# Mutating a minibinder against a PadR domain protein

The target was the transcription regulator PadR N-terminal domain-containing protein from Erythrobacter sp. YT30.

Target sequence: MRKGVVELCVLALLDDGPAYGYQIAQRLALHPSLSMKESTLYLLLARLQKEGLVAVEMRASERGPKRRYFSLNADGRARLKGMASFWGEMREDVGAVIGGETS

Starting binder sequence: MSEVEQIASDFFQGALERAEEKGGGLEAIKNASAEAQEELIKEMPEDRDEIREVFSEALAEVAESFQ

This is the structural model for those sequences.
Amino acid sequence: MRKGVVELCVLALLDDGPAYGYQIAQRLALHPSLSMKESTLYLLLARLQKEGLVAVEMRASERGPKRRYFSLNADGRARLKGMASFWGEMREDVGAVIGGETS
Amino acid sequence: MSEVEQIASDFFQGALERAEEKGGGLEAIKNASAEAQEELIKEMPEDRDEIREVFSEALAEVAESFQ
């Protein structure tokens, strides 16, 4: 459950605009239930790129190597829309089971 | 750029950002880099040599900016 929710949230954050990995990590950390190891986040981002859901642009940094900025492409937006819809259904179903349907 | 190189680059950038938020100079960056490198090697032990190479090259580039 958590892995799918985190992927949904990462896609949603990238829909707001391009970001590099550390920025995404900081934004997720604002929501304690969504926080994750940076290692897990960067591995997820690499998978999303490999699956063709995000694009990467190299941008200059103040020092050191260029930064890898991630952005959502059309396939990524489609994935986001589908996952958000499914999350809405799952949230209602889980709520019914744990909150309203006990015998 | 290989997948390992890409992931390692992201880890290094994260370490750099963390050190800079603490107002750190090159020594703080070296320490944060070492922590990030160890963490990634733990996740991807078979790729340790490539990970170390990427971190070493990235750190050298940062160190040049401190001349």
């Amino acid at each position: 459950m958590r892995k799918g929710v985190v992927e949904l949230c990462v896609l949603a954050l990238l829909d707001d605009g391009p970001a590099y990995g550390y920025q995404i990590a900081q934004r997720l950390a604002l929501h304690p239930s969504l926080s994750m190891k940076e290692s897990t986040l960067y591995l997820l981002l690499a998978r999303l790129q490999k699956e063709g859901l995000v694009a990467v642009e190299m941008r200059a940094s103040e020092r050191g190597p260029k930064r890898r900025y991630f952005s959502l492409n059309a396939d990524g937006r489609a994935r986001l829309k589908g996952m958000a819809s499914f999350w809405g259904e799952m949230r209602e179903d889980v709520g019914a089971v744990i909150g309203g349907e006990t015998s | 750029m290989s997948e390992v190189e890409q992931i390692a680059s992201d880890f290094f950038q994260g370490a750099l950002e963390r050190a800079e938020e603490k107002g750190g100079g090159l020594e703080a960056i070296k320490n944060a880099s070492a922590e990030a490198q160890e963490e990634l090697i733990k996740e991807m032990p078979e790729d340790r040599d490539e990970i170390r190479e990427v971190f070493s090259e990235a750190l050298a580039e940062v160190a040049e900016s401190f001349q």

Nothing was tested at the bench, so all the structures and effects on binding described here are a model's predictions.

## Trial 1: Ser9 to Tyr

The first mutation was Ser9 to Tyr, in the binder's first helix, where the serine only grazed the target's Arg68. The variant ranked far higher than the start and became the running best.

Tyr9 lay against the target's Met58, Pro65, Lys66 and Arg68, a patch formed by strand and loop residues, and hydrogen-bonded to the backbone of Lys66. Elsewhere, binder Glu3 gained a salt bridge to target Arg47. Tyrosine probably suited the site because it combines a broad ring, able to cover surface that serine could not reach, with a polar tip.

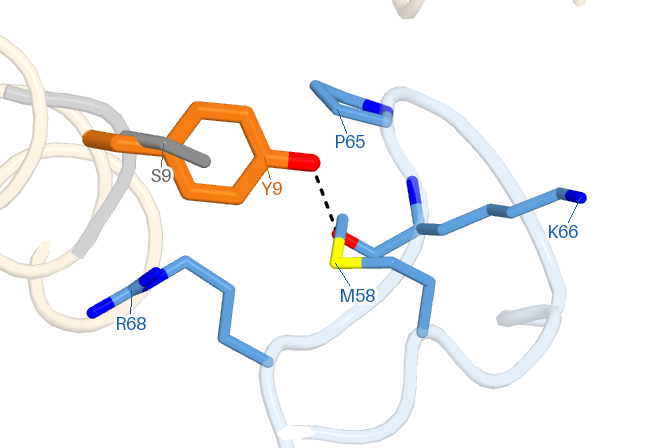
Ser9 to Tyr beside target Met58, Pro65, Lys66 and Arg68, with the old side chain gray, the new one orange and target residues blue. In every panel, a dashed line is a polar contact in that particular model; some don't hold up in repeat predictions, and the text doesn't count them.

## Trial 2: Tyr9 to Arg and Ala58 to Gly

This trial replaced the binder's new tyrosine with Arg and changed Ala58 to Gly in its third helix. Both old residues had touched target Pro65. The predicted effect was strongly negative, and the running best stood.

The model could not place the variant with confidence. Arginine may have been repelled by the target's Lys66 and Arg68, while glycine tends to loosen helices. Either could have been responsible.

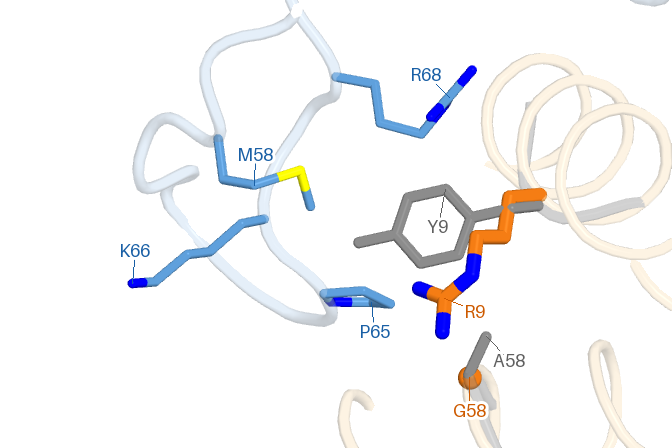
Tyr9 to Arg and Ala58 to Gly, laid onto the earlier design's pose, with target Met58, Pro65, Lys66 and Arg68.

## Trial 3: Glu17 to Asn

Glu17, farther along the binder's first helix, became Asn. The glutamate had rested on target Tyr20 and Tyr22, hydrogen-bonded to Tyr20 and formed a salt bridge with Arg67. This variant ranked much lower and was dropped.

Asn17 still touched both tyrosines, but the Tyr20 hydrogen bond disappeared and the salt bridge gave way to a hydrogen bond. A short, polar side chain may have covered the two rings poorly while offering no charge in compensation.

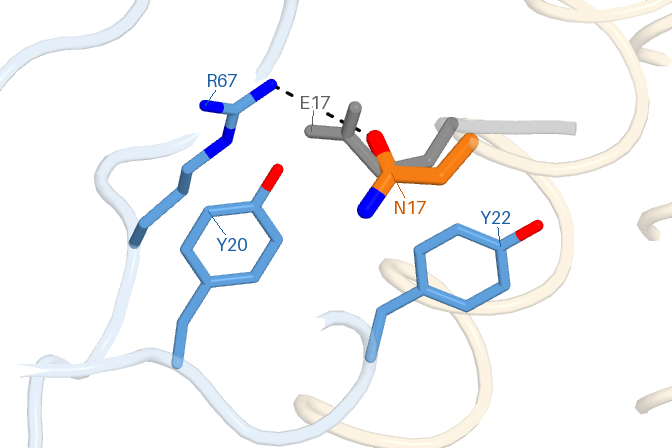
Glu17 to Asn with target Tyr20, Tyr22 and Arg67.

## Trial 4: Gln13 to Asp and Ala58 to Leu

The binder's Gln13, which leaned on target Arg67 from the first helix, became Asp, and its Ala58, next to target Pro65, became Leu. The pair ranked lower and was not kept.

Asp13 added a salt bridge to Arg67, and Leu58 still met Pro65. However, binder Tyr9 and Phe12 both lost contact with that proline. The bulkier leucine may have displaced the loop, although a cost from the aspartate could not be excluded.

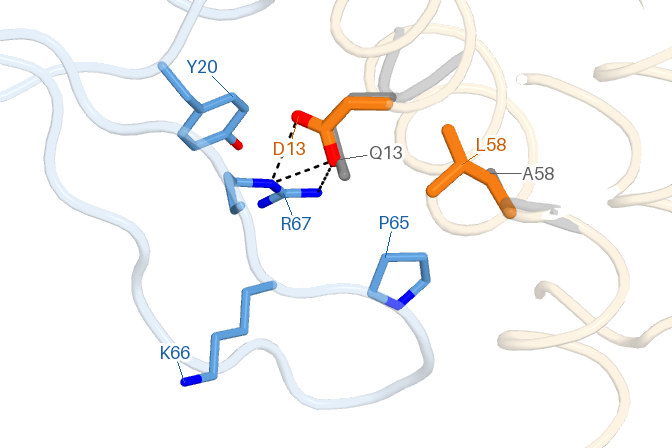
Gln13 to Asp and Ala58 to Leu with target Tyr20, Pro65, Lys66 and Arg67.

## Trial 5: Tyr9 to His and Glu20 to Asp

Two first-helix residues of the binder were shortened: Tyr9 to His, on the patch around target Met58, and Glu20 to Asp, at a salt bridge with target Arg63. The predicted effect was large and negative, so both were discarded.

Asp20 preserved the salt bridge. His9 kept Pro65, Arg68 and the backbone hydrogen bond, but no longer packed against Met58 or Lys66. Its smaller ring was a plausible cause, though this trial alone could not separate the mutations.

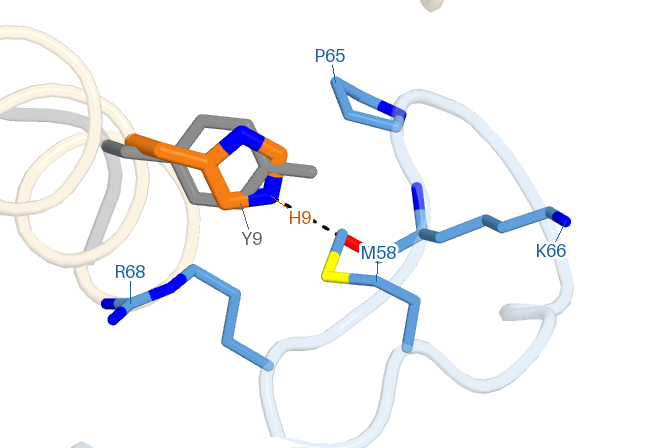
Tyr9 to His with target Met58, Pro65, Lys66 and Arg68.

## Trial 6: Glu17 to Leu and Phe66 to Glu

Binder Glu17, the partner of target Tyr20, Tyr22 and Arg67, became Leu. At the end of the binder's third helix, Phe66, which had lain against target Arg63, became Glu. The ranking was essentially unchanged, and neither mutation was carried forward.

Leu17 packed against all three of the glutamate's partners, while Glu66 formed a salt bridge with Arg63. Polar bonds at position 17 thus seemed dispensable, though a gain at one site could have masked a loss at the other.

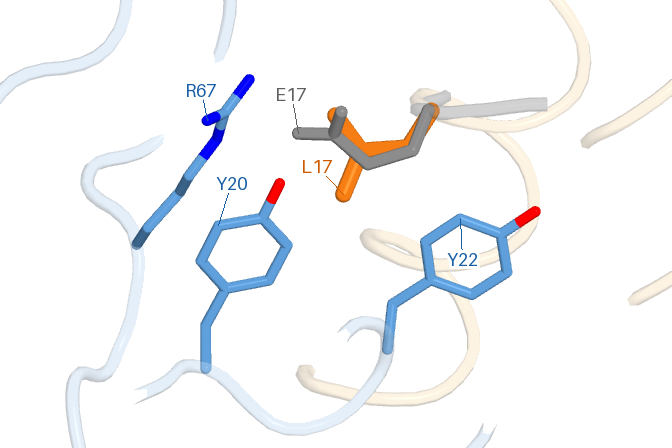
Glu17 to Leu with target Tyr20, Tyr22 and Arg67.

## Trial 7: Asp10 to Asn and Phe12 to Ile

In the binder's first helix, Asp10 became Asn and Phe12 became Ile. The aspartate had touched target Tyr42 and made a salt bridge with Arg68, and the phenylalanine had touched Pro65. The variant fell far below the running best and was set aside.

No reliable binding arrangement emerged. Asparagine resembles aspartate in shape but lacks its charge, and isoleucine offers no flat ring for a proline to rest on. Either loss might have undermined the interface.

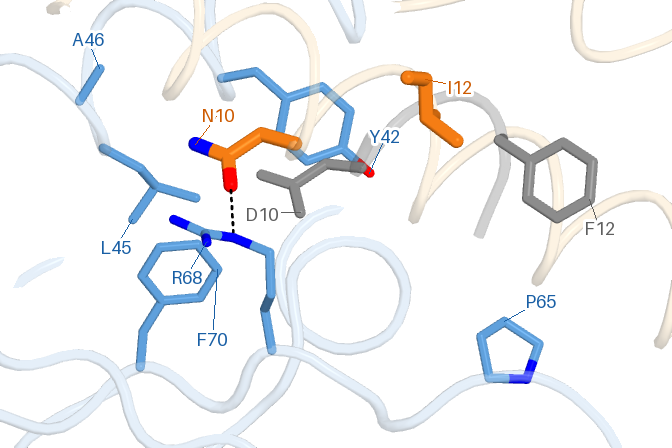
Asp10 to Asn and Phe12 to Ile with target Tyr42, Leu45, Ala46, Pro65, Arg68 and Phe70.

## Trial 8: Glu20 to Asp

Glu20 to Asp was now tried alone, shortening the binder's salt-bridge partner for target Arg63. It ranked about level with the running best, which stayed in place.

Asp20 hardly reached Arg63, suggesting that this salt bridge contributed little. That also made His9 the likelier cause of the drop in trial 5.

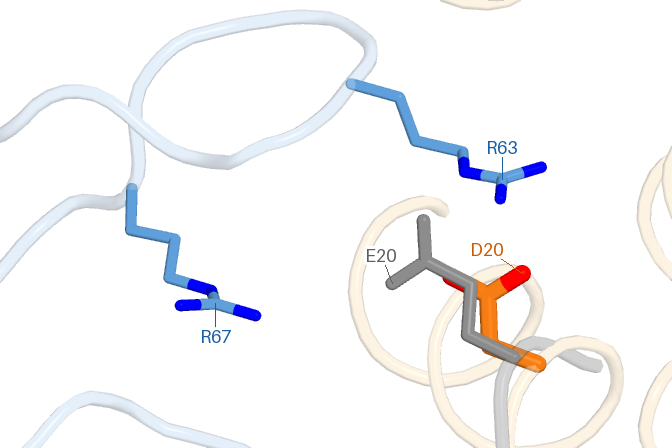
Glu20 to Asp with target Arg63 and Arg67.

## Trial 9: Arg18 to Ile and Glu61 to Tyr

Binder Arg18, which lay on target Tyr22 and formed a salt bridge with Glu38, became Ile. Binder Glu61, which touched target Gly64 and Pro65 from the third helix, became Tyr. Together they had a strongly negative predicted effect and were rejected.

The binder docked differently, with Ile18 against Tyr22 and Tyr42, and Tyr61 making no consistent contact with the target. Losing either the charge pair or the loop contact could have allowed the shift.

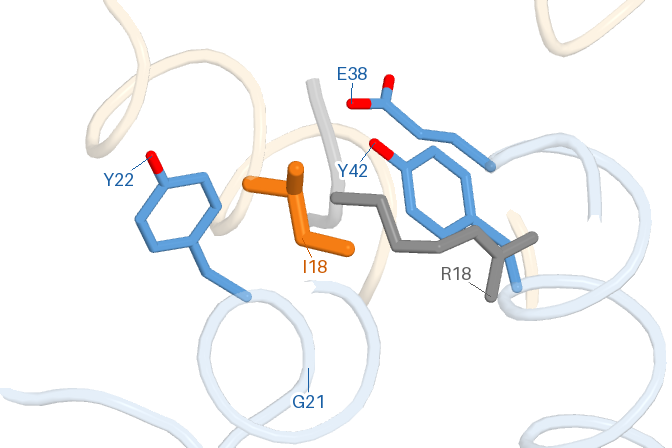
Arg18 to Ile, with the old binder laid onto the new pose, beside target Gly21, Tyr22, Glu38 and Tyr42.

## Trial 10: Ser65 to Gln

Near the end of the binder's third helix, Ser65 touched target Arg63. Changing it to Gln sent the design far down the ranking, so the serine stayed.

Gln65 kept that contact and added a hydrogen bond to the backbone of target Gly64, which did not explain the drop. The binder may have shifted as a whole, since its distant Glu3 lost target Leu43 and Arg47, and its Gln6 traded Ala46 for Gln49.

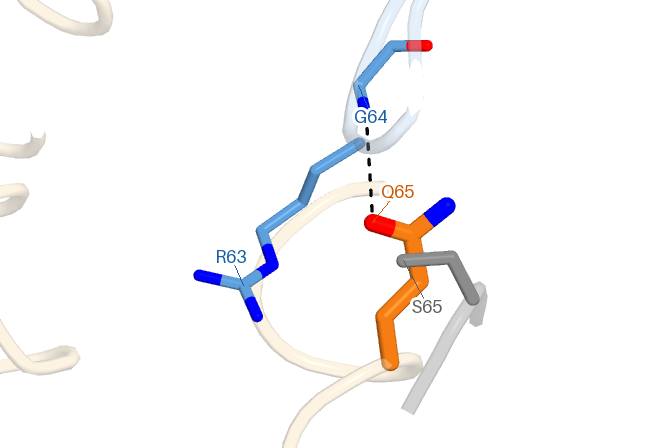
Ser65 to Gln with target Arg63 and Gly64.

## Trial 11: Arg18 to Asn

This single mutation, Arg18 to Asn, altered the binder's first-helix contact with target Tyr22 and Glu38. The variant ranked much lower and went no further.

Asn18 retained Tyr22 but lost the salt bridge, as isoleucine had. Binder Glu3 again lost target Leu43 and Arg47. Both replacements suggested that the position needed a long, positive side chain to pair with Glu38.

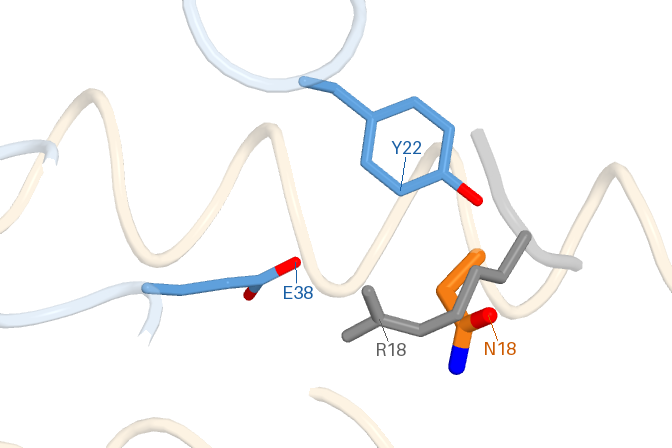
Arg18 to Asn with target Tyr22 and Glu38.

## Trial 12: Phe11 to Gln and Glu17 to Leu

Binder Phe11, packed against Glu38, Ser39 and Tyr42 in a target helix, became Gln. Glu17 to Leu was repeated alongside it, at the site beside target Tyr20, Tyr22 and Arg67. The predicted effect was positive, and this design became the running best.

Gln11 touched only Tyr42, and Leu17 only Tyr20 and Tyr22, so the contacts offered no clear explanation. Glutamine may have suited the polar surroundings of Glu38 and Ser39, and leucine the aromatic rings, but neither mutation was tested alone.

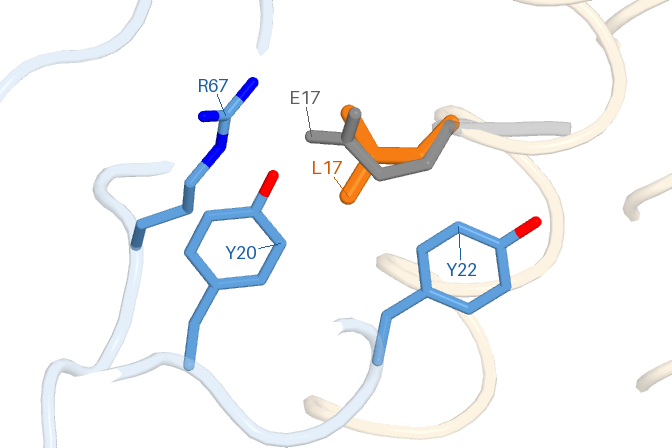
Glu17 to Leu with target Tyr20, Tyr22 and Arg67.

## Trial 13: Tyr9 to Glu

Binder Tyr9, still covering target Met58, Pro65, Lys66 and Arg68, was changed to Glu. The ranking dropped steeply, and tyrosine was retained.

Glu9 made a salt bridge with Arg68 but gave up the packing and the backbone hydrogen bond. Together with the serine, arginine and histidine variants, this suggested that broad coverage mattered more here than complementary charge.

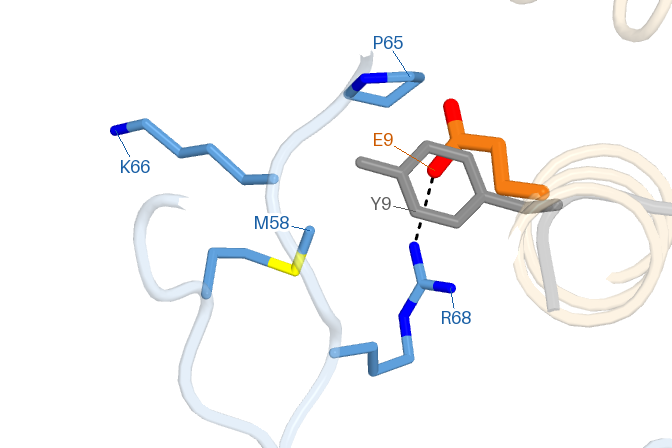
Tyr9 to Glu with target Met58, Pro65, Lys66 and Arg68.

## Trial 14: Ile7 to Val and Gly14 to Ala

In the binder's first helix, Ile7 became Val and Gly14 became Ala. The isoleucine had rested on target Ser39, Tyr42 and Leu43, while the glycine scarcely met Tyr22. The variant ranked higher and took over as the running best.

Val7 kept all three contacts, Ala14 packed against Tyr22, and binder Gln11 gained a hydrogen bond to target Glu38. Alanine may have filled a gap and steadied the helix, or valine may have allowed a closer fit. Their contributions were not separated.

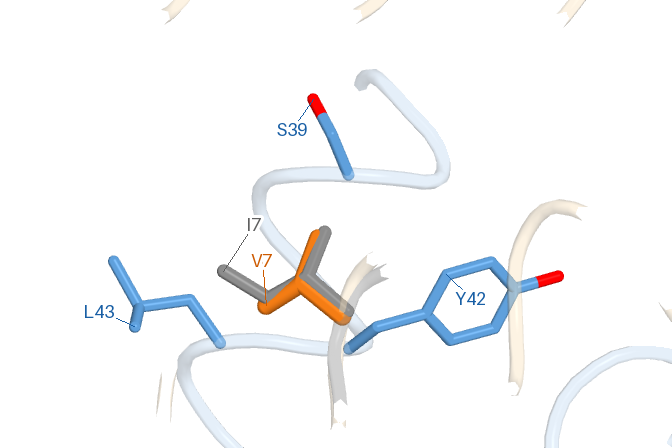
Ile7 to Val with target Ser39, Tyr42 and Leu43.

## Trial 15: Val7 to Ile and Asp10 to Gly

Binder Val7, on target Ser39, Tyr42 and Leu43, reverted to Ile, while Asp10, the partner of target Tyr42 and Arg68, became Gly. The predicted effect was severely negative, leaving the running best unchanged.

The model found no dependable placement for this binder. Because earlier designs had docked with Ile7, glycine was the stronger suspect: it removed the charge, as asparagine had, and could also have weakened the helix.

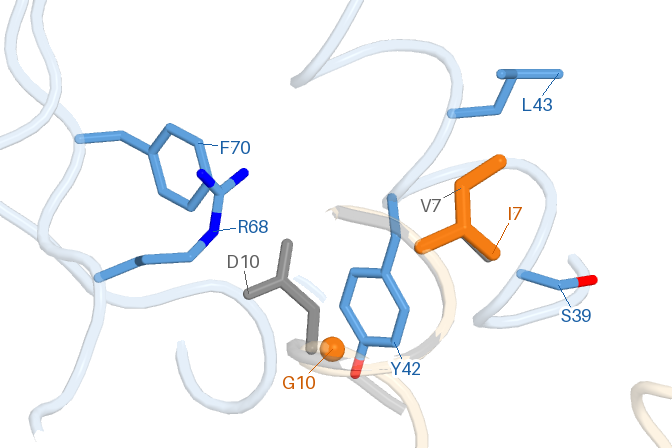
Val7 to Ile and Asp10 to Gly, laid onto the earlier design's pose, with target Ser39, Tyr42, Leu43, Arg68 and Phe70.

## Trial 16: Glu21 to Met and Ala58 to Met

Methionine replaced both binder Glu21, which touched and hydrogen-bonded to target Tyr22 from the first helix, and binder Ala58, beside target Pro65. The result ranked far lower and was not adopted.

Met21 kept the packing without the hydrogen bond. Met58 touched Pro65, but binder Tyr9 and Phe12 lost that contact, just as with Leu58. Crowding of the loop was therefore plausible, though the missing hydrogen bond may also have mattered.

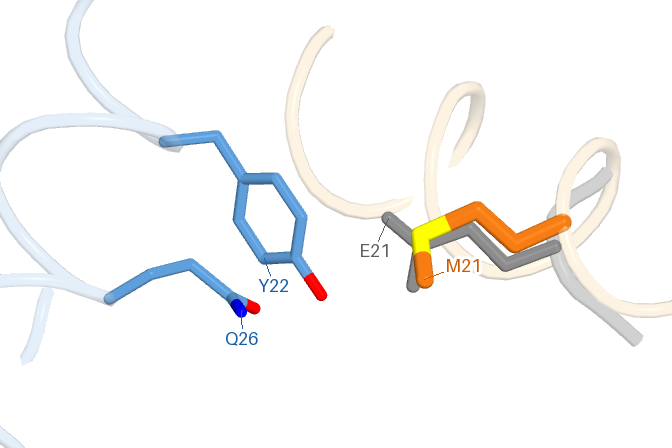
Glu21 to Met with target Tyr22 and Gln26.

## The overall best design

The design from trial 14 was the overall best, ranking far higher than the start with a confidently predicted interface. It carried Ile7 to Val, Ser9 to Tyr, Phe11 to Gln, Gly14 to Ala and Glu17 to Leu.

Final binder sequence: MSEVEQVAYDQFQAALLRAEEKGGGLEAIKNASAEAQEELIKEMPEDRDEIREVFSEALAEVAESFQ

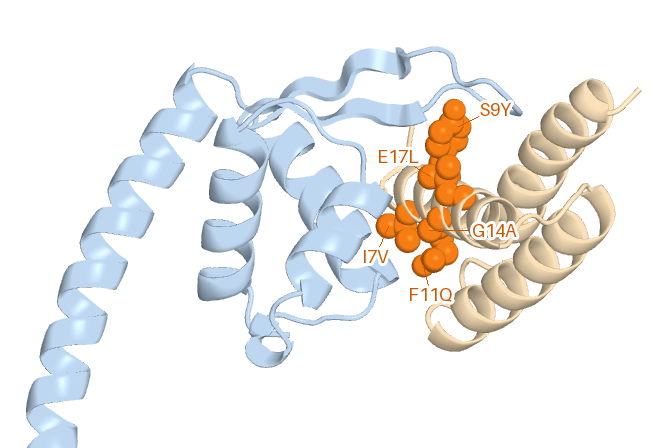
The whole final complex, with the target pale blue, the binder pale orange and side chains that differ from the start shown as orange spheres.

## What this target wants from a binder

The predictions favored an interface carried mainly by the binder's first helix. The clearest preference was for tyrosine at position 9, spanning target Met58, Pro65, Lys66 and Arg68. Arg18 facing target Glu38 also appeared important, as did Asp10 facing Arg68, although Asp10 was only ever changed alongside another residue.

On evidence from paired mutations, the predictions favored compact nonpolar residues at binder positions 7 and 14, against target Leu43 and Tyr22 respectively, a polar Gln11 near Glu38, and a hydrophobic Leu17 across Tyr20 and Tyr22. Around the target's Arg63 to Pro65 loop, they supported keeping binder Phe12 and the small Ala58 and Ser65, while position 20 accepted either acidic residue.

The predictions argued against smaller or charged residues at position 9, neutral ones at 10 or 18, asparagine at 17, glutamine at 65 and, less certainly, added bulk at 58. A new salt bridge or hydrogen bond was not enough to raise a design's rank when existing packing was lost.